# Fitting a minibinder around an exposed phenylalanine

One phenylalanine stood out on the target, a condensation domain-containing protein from the TACK group. Its ring sat on a strand among other aromatic side chains, bordered by charged ones, and two helices of a 71-residue minibinder met over it.

Target sequence: MLGRYENFPENIHGVTIFHHQNPTKSLQQAIFCTFHRLNSELFDLGTVTPYLKQKSEVGFEFGVADGIDFNFLDQNELDNALRTVNETELETLDFFFAVRYHLIRDNGKRVPLRFDYHVLRFFFQEDVLEVRIRHEKGTQRVPLDELISFLVKQINVELSQRQLVQLFFGDFEKASIQ

Starting binder: RAFEEFADEIREEAEFFRSINGRSLLSGRRPTFAVHILVRLFRERAAANGDEPISESEALREVLALLRELR

Modelled complex:
């Protein structure tokens, strides 16, 4: 079933709660479009984690869950996902994603570093979005709370472009198990 | 040796992906996320090593060969 990873781990490393005021289908579509866009963008490390000033670039690659596997969220998969959500809201929306890093040397050379890998779950309730994350492999260069915050900031860019309401922290503060 | 170090990294990543799925990464009509990542990793490491640019199809052939070896 699209969006659900059957083997999602019980041992979670971080949980964050956001308020949302959008139709659930619209939020799910915005998430898919955001993560598809991120596949082709690069960021300065300081944009993703503001407390670090190292000259590094960060990239993302997202796979959407479909049963026991993840499909790379390319244009074809995005079209399929948007069609599916338009017909039926998803109960959960799970991703596996890589964070790619390049160190930028003083001479401008880009040195590739090891990837980080994470599994991510969105739970949708009436006016609450719960985000769960687990770090699966790598050195974990970006703290999980900052990683979630960055991804939600990117979702909020998409929501704004769609003239929808941004996600925000509400009465439920985030809780992290690290 | 860079080439051997490069191949070891890709093997490690391939074994990681096999450990989380438990099923063949080679089944199905479209590349899984795992295969896509391995192809990107192969291409990025080859470029960083100063090698000639490697096409996506060439990288895919090498990744598939590695996955068959790991069976």
């Amino acid at each position: 079933m699209l969006g659900r990873y059957e083997n999602f781990p019980e041992n979670i490393h971080g949980v964050t709660i956001f308020h949302h005021q959008n139709p659930t289908k619209s939020l799910q579509q915005a998430i898919f479009c955001t993560f598809h866009r991120l596949n082709s963008e690069l960021f300065d490390l300081g944009t993703v984690t503001p407390y670090l000033k190292q000259k590094s670039e960060v990239g993302f690659e997202f796979g959407v869950a479909d049963g026991i596997d993840f499909n790379f969220l390319d244009q074809n998969e995005l079209d399929n996902a948007l069609r599916t959500v338009n017909e039926t809201e998803l109960e959960t929306l799970d991703f596996f994603f890589a964070v790619r890093y390049h160190l930028i040397r003083d001479n401008g050379k880009r040195v590739p570093l090891r990837f980080d890998y994470h599994v991510l779950r969105f739970f949708f309730q009436e006016d609450v979005l719960e985000v769960r994350i687990r770090h699966e492999k790598g050195t974990q260069r970006v703290p999980l709370d900052e990683l979630i915050s960055f991804l939600v900031k990117q979702i909020n860019v998409e929501l704004s472009q769609r003239q929808l309401v941004q996600l925000f922290f509400g009465d439920f503060e985030k809780a992290s198990i690290q | 040796r860079a080439f051997e170090e490069f191949a070891d990294e890709i093997r490690e990543e391939a074994e990681f992906f096999r450990s989380i799925n438990g099923r063949s990464l080679l089944s199905g009509r479209r590349p899984t996320f795992a295969v896509h990542i391995l192809v990107r990793l192969f291409r990025e490491r080859a470029a960083a090593n100063g090698d000639e640019p490697i096409s996506e199809s060439e990288a895919l052939r090498e990744v598939l060969a590695l996955l068959r070896e790991l069976r």

That ring was the target's Phe96, touched by the binder's Phe16, Phe17 and Ile20 from helix 1 and Phe33 from helix 2. A script chose swaps in the binder, and each candidate was compared with the working design, the best one so far. Every structure and outcome here was computed rather than measured.

## 1. Glu9 to Ser, Leu41 to Ala, Glu44 to Ile

Modeling suggested that the binder retained its affinity after these swaps. Salt bridges to the target's Arg114 and Arg100 disappeared, but Ile44 settled against its Pro112 and Phe115, and Ala41 still reached Phe115. Nonpolar contact may have offset the lost charge pairs. The working design stayed unchanged.

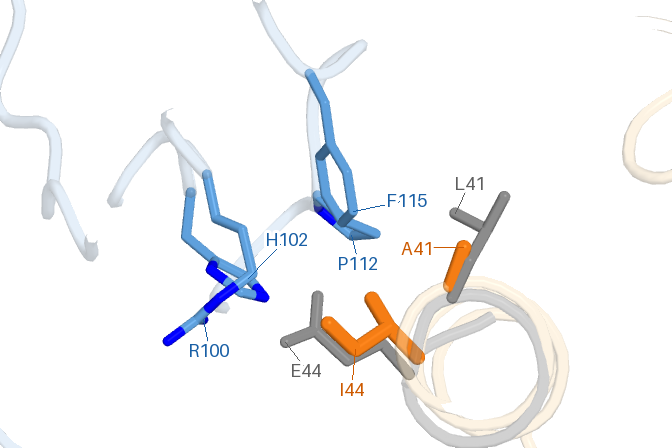
Glu44 to Ile and Leu41 to Ala near the target's Arg100, Pro112 and Phe115, with old side chains gray, new ones orange and target residues blue. Each close-up shows one of several predicted models, with close polar atoms joined by dashes; the text counts only contacts that most of the models share.

## 2. Phe16 to Asp, His36 to Ile, Ile37 to Ser

The modeled interface was plausibly far less stable, and the candidate was dropped. Phe16 had lain against the target's Phe96, Tyr117, Glu136 and Lys137, His36 had hydrogen-bonded to its Glu61, and Ile37 had touched its Phe115 and Tyr117. The new side chains could not be placed reliably. Small polar groups probably covered this aromatic surface poorly.

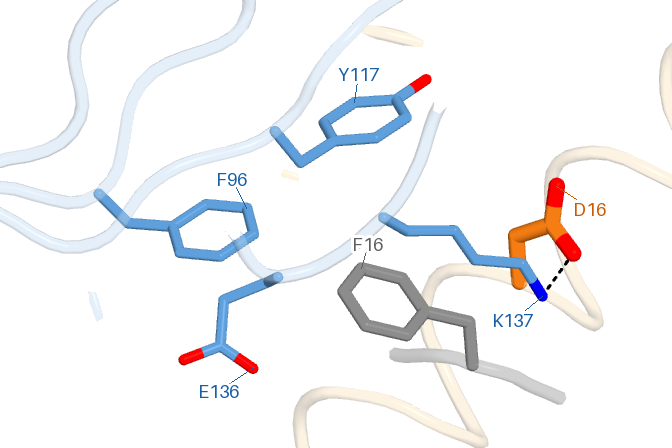
Phe16 to Asp beside the target's Phe96, Tyr117, Glu136 and Lys137.

## 3. Phe33 to Pro, Arg40 to Lys

This variant's predicted interaction lost much of its strength, so it was set aside. Lys40 kept the salt bridge to the target's Glu61, making position 33 the likelier cause. Proline, lacking an amide hydrogen, gave up Phe33's backbone bond to the target's Phe70, and it no longer reached Glu61, Phe62, Gly63 or Phe97.

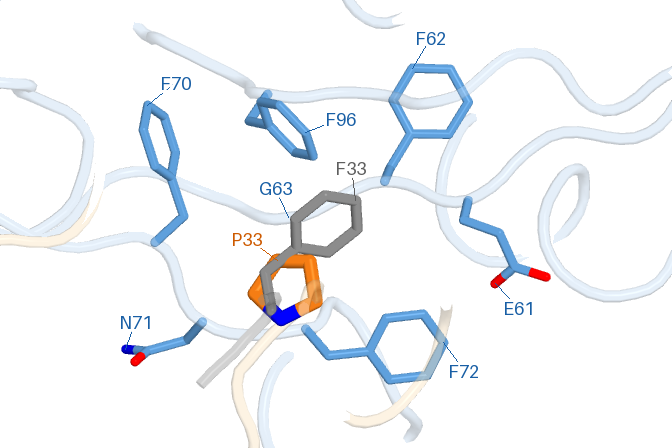
Phe33 to Pro among the target's Glu61, Gly63, Phe70 and Phe96.

## 4. Phe16 to Leu, Arg23 to His, Glu44 to Asn

For computed binding, the result was a large loss, and the working design stood. Leu16 still touched the target's Tyr117 and Lys137 but missed Phe96 and Glu136, suggesting that hydrophobicity alone could not replace a broad ring. Asn44 also forfeited the salt bridge to the target's Arg100, while His23 stayed against its Ile68.

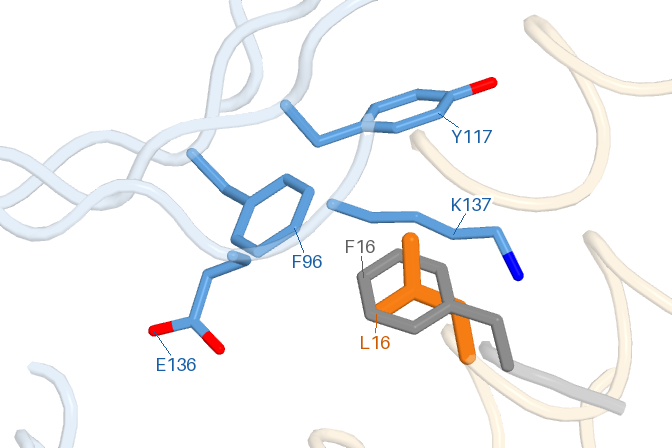
Phe16 to Leu with the target's Phe96, Tyr117, Glu136 and Lys137.

## 5. Phe16 to Trp, Arg23 to Lys

Placed in the working design, these swaps left predicted binding where it was and were not kept. Tryptophan preserved phenylalanine's target partners, consistent with a preference for aromatics here, although the binder's Phe17 slipped off the target's Phe96. Lys23 only grazed the target's Ile68.

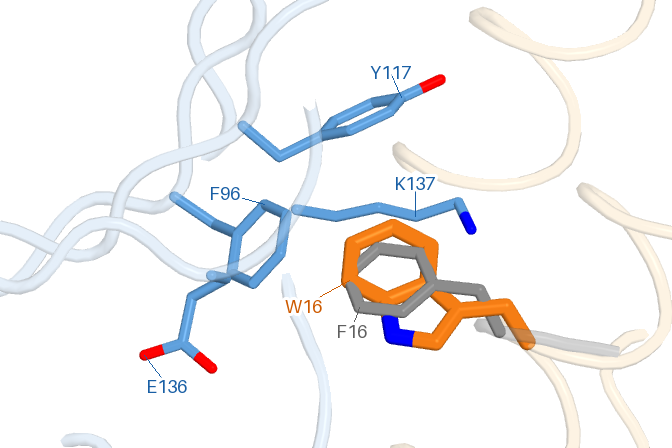
Phe16 to Trp facing the target's Phe96, Tyr117, Glu136 and Lys137.

## 6. Ile20 to Val, Arg23 to Ile

With this pair, the binder appeared to bind just as tightly in the model, and nothing was carried forward. Val20 lost contact with the target's Phe96 and the backbone bond to its Tyr5, and Ile23 merely brushed its Ile68. Those contacts seemed dispensable.

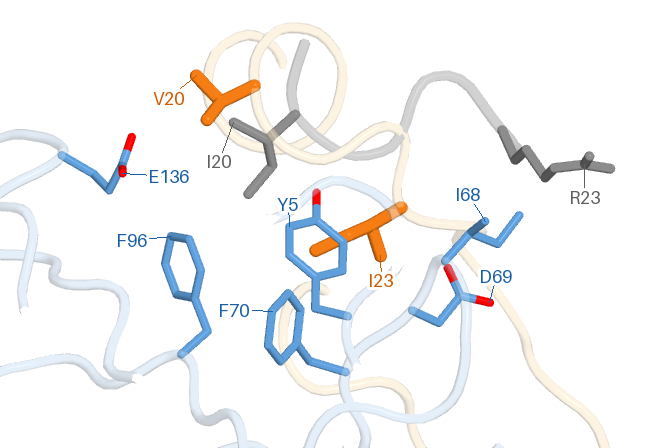
Ile20 to Val and Arg23 to Ile near the target's Tyr5, Ile68 and Phe96.

## 7. His36 to Phe, Ala48 to Asp

Modeling suggested that the binder lost affinity, so both swaps were discarded. Phe36 rested on the target's Phe72 as histidine had, but could not hydrogen-bond to its Glu61. Asp48 gained a bond to the target's His102, apparently too little to compensate.

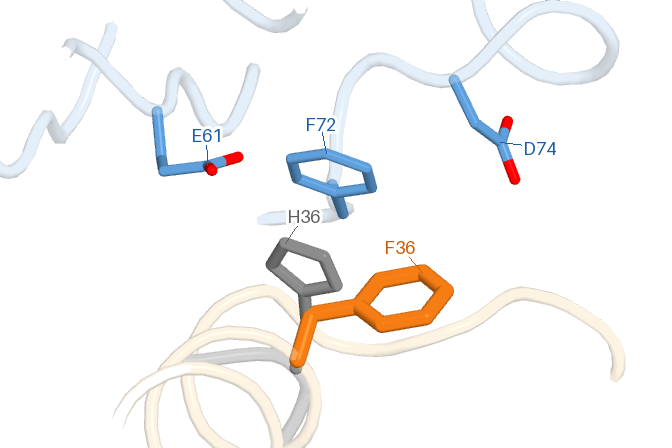
His36 to Phe beside the target's Glu61, Phe72 and Asp74.

## 8. Glu13 to Asn, Asn21 to Ser, Pro31 to Gly

The predicted interface was plausibly more stable, and this became the working design. Asn13 held the target's Tyr117 as glutamate had, while the binder's loop found new partners. Ser21 hydrogen-bonded to the target's Asp69, and Gly22 and Gly31 paired backbone to backbone with its Ile68 and Phe72. Glycine offers the amide hydrogen that proline lacks, which may have helped, though no swap was tested alone. Salt bridges from the binder's Glu9 and Arg30 were lost.

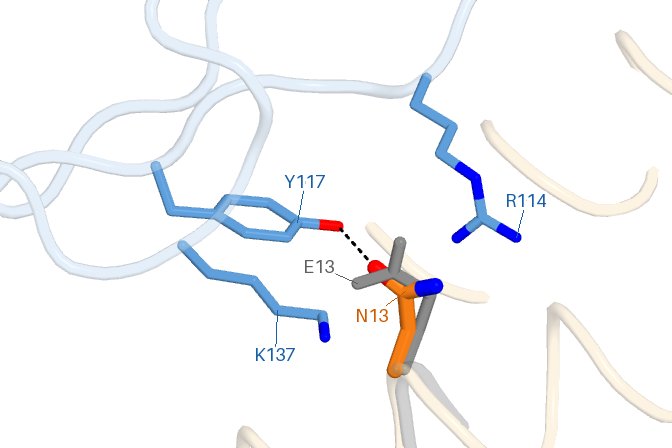
Glu13 to Asn near the target's Arg114, Tyr117 and Lys137.

## 9. Ser19 to Arg, Gly28 to Gln, Glu44 to Asp

The variant's computed interaction kept the strength of the working design without replacing it. Positions 19 and 28 had no lasting target contact before or after. The shorter Asp44 left the target's Phe115 but still paired with its Arg100. The binder's Ile20, Ser21 and Gly22 lost their hydrogen bonds at no evident cost.

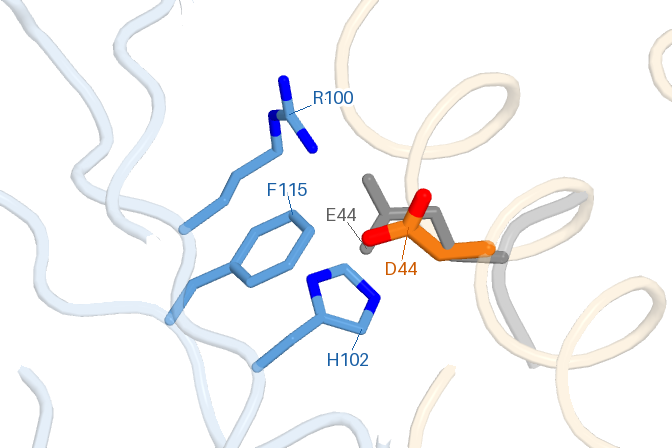
Glu44 to Asp with the target's Arg100, His102 and Phe115.

## 10. Asn13 to Glu, Ser21 to Gly, Ile37 to Leu

In predicted binding, the result was a loss, and the candidate was rejected. Glu13 still bonded to the target's Tyr117, but Gly21 had no hydroxyl for its Asp69, and Leu37 traded the target's Phe115 for Phe96. The backbone bonds from the binder's Ile20, Gly22 and Gly31 also vanished. Either the altered packing or the loosened loop could have been responsible.

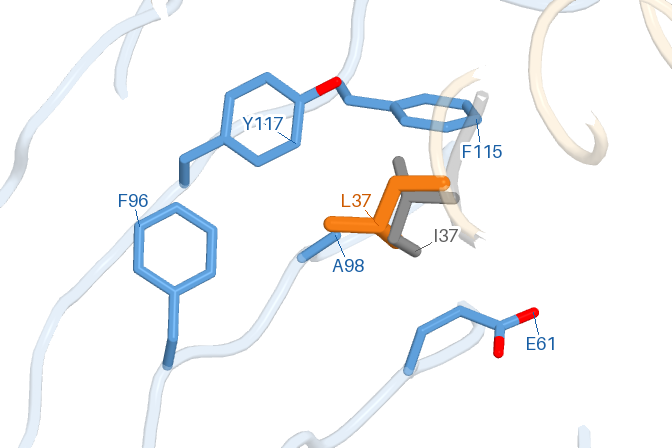
Ile37 to Leu among the target's Phe96, Phe115 and Tyr117.

## 11. Glu9 to Asn, Glu12 to Met, Phe16 to Tyr

These swaps left modeled binding where it was, so the working design remained. Met12 gave up salt bridges to the target's Arg114 and Lys137, while Asn9 moved against Arg114. Tyr16 left the target's Tyr117 but stayed on Phe96 and hydrogen-bonded to Glu136, perhaps balancing the account.

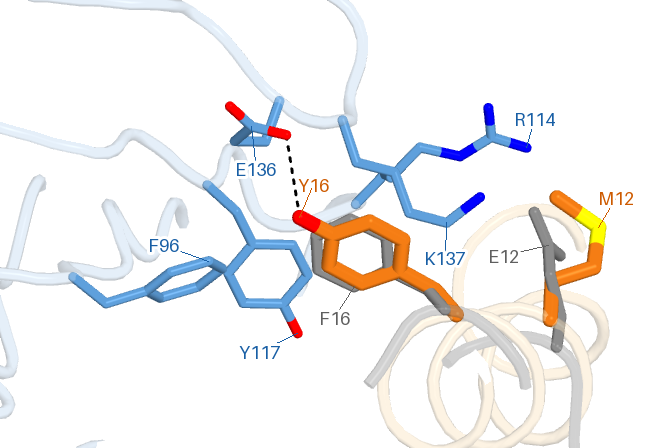
Phe16 to Tyr and Glu12 to Met near the target's Phe96, Arg114, Glu136 and Lys137.

## 12. Phe16 to Gln, Leu41 to Gln

With these glutamines, the binder appeared to bind far less tightly in the prediction, and neither was kept. Gln16 retained only the target's Lys137, and the binder's Asn13 lost its bond to Tyr117. Gln41 still touched the target's Phe115, so the missing ring at position 16 was the likelier problem.

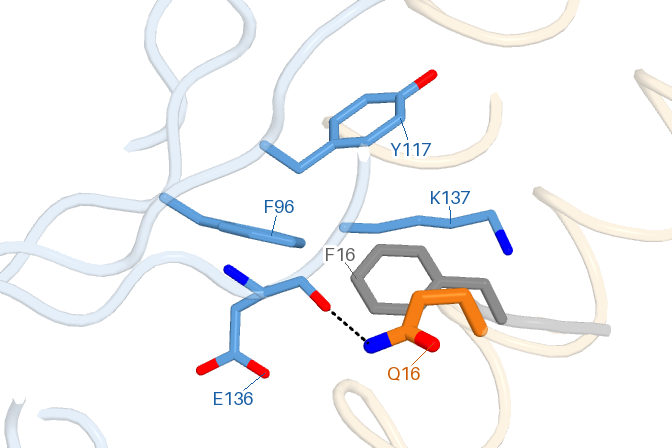
Phe16 to Gln beside the target's Phe96, Tyr117, Glu136 and Lys137.

## 13. Phe17 to Leu, Glu44 to Asp, Leu66 to Phe

Modeling suggested that the binder retained its affinity, and the working design was left alone. Leu17 kept the target's Tyr117 but lost Phe96, so this ring seemed less important than its neighbor at 16. Asp44 again held the target's Arg100, and position 66, on helix 3, stayed clear of the interface.

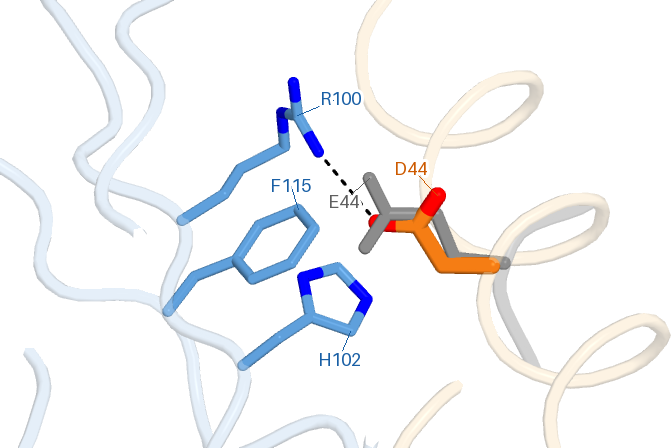
Glu44 to Asp near the target's Arg100, His102 and Phe115.

## 14. Thr32 to Ser, Phe33 to His

The computed interface was plausibly more stable, making this the new working design. His33 kept most of phenylalanine's packing and its backbone bond to the target's Phe70, and added hydrogen bonds to the backbone of the target's Glu61 and Gly63. A ring with polar nitrogens may suit such exposed backbone. Ser32, like threonine, made only glancing contact, but the binder's Arg29 gained a salt bridge to the target's Asp69, so the credit could not go to histidine alone.

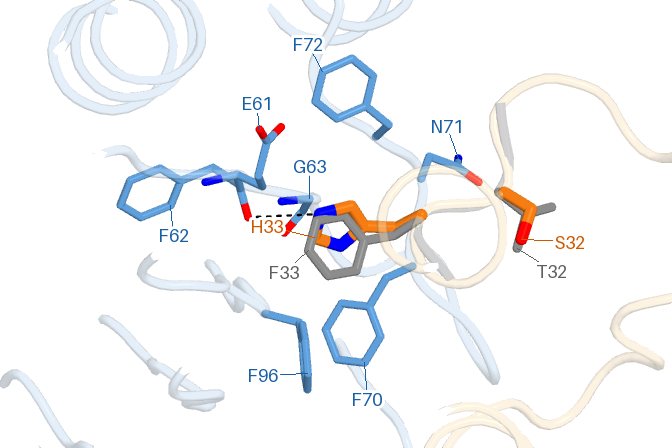
Phe33 to His and Thr32 to Ser among the target's Glu61, Gly63, Phe70 and Phe72.

## 15. Ile20 to Met, Glu44 to Asp

This variant's predicted interaction lost strength, and it was not adopted. Met20 kept the target's Phe96 and added packing on its Tyr5 and Phe70, yet the binder's Ser21 and Gly22 lost their bonds to Asp69 and Ile68. Asp44 still paired with the target's Arg100 and had been tolerated before, casting suspicion on methionine. Those loop bonds had also gone in candidate 9 without penalty, so the contacts did not fully explain this result.

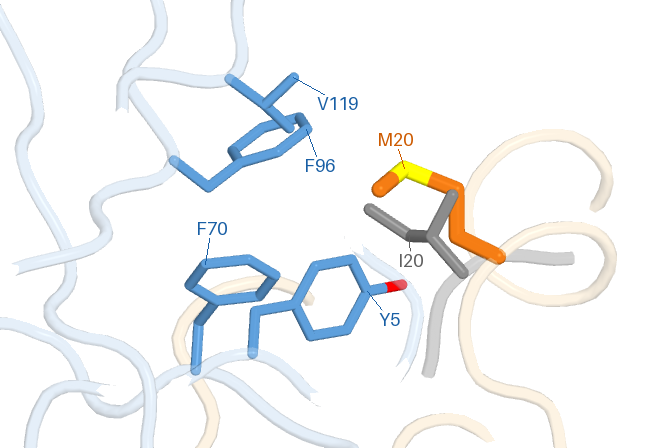
Ile20 to Met beside the target's Tyr5, Phe70 and Phe96.

## What the target favored

Candidate 14 was the best overall, with a confidently modeled interface and far better predicted binding than the start. It carried Glu13 to Asn, Asn21 to Ser, Pro31 to Gly, Thr32 to Ser and Phe33 to His.

Final binder: RAFEEFADEIRENAEFFRSISGRSLLSGRRGSHAVHILVRLFRERAAANGDEPISESEALREVLALLRELR

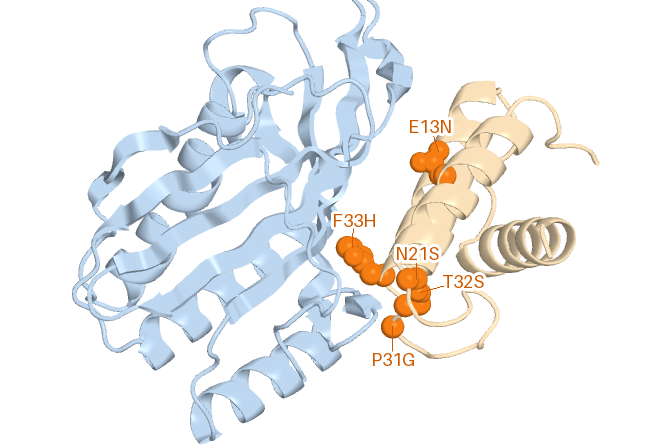
The final complex, with the target pale blue, the binder pale orange and side chains that differ from the start as orange spheres.

The predictions favored an aromatic ring at binder position 16, over the target's Phe96, and a ring at 33, best of all histidine, beside the target's Glu61 and Gly63. They also favored His36 bonding to the target's Glu61, Ile37 against its Phe115 and Tyr117, and a binder loop with Ser21 and Gly31 hydrogen-bonding along the target's Ile68 to Phe72. Binder positions 9, 12, 17, 23 and 44 accepted some variety.

Swaps came in groups, so individual blame remained an inference. Still, the predictions argued against non-aromatic residues at binder position 16, proline at 33, nonpolar replacements at 36, serine or leucine at 37, and methionine at 20.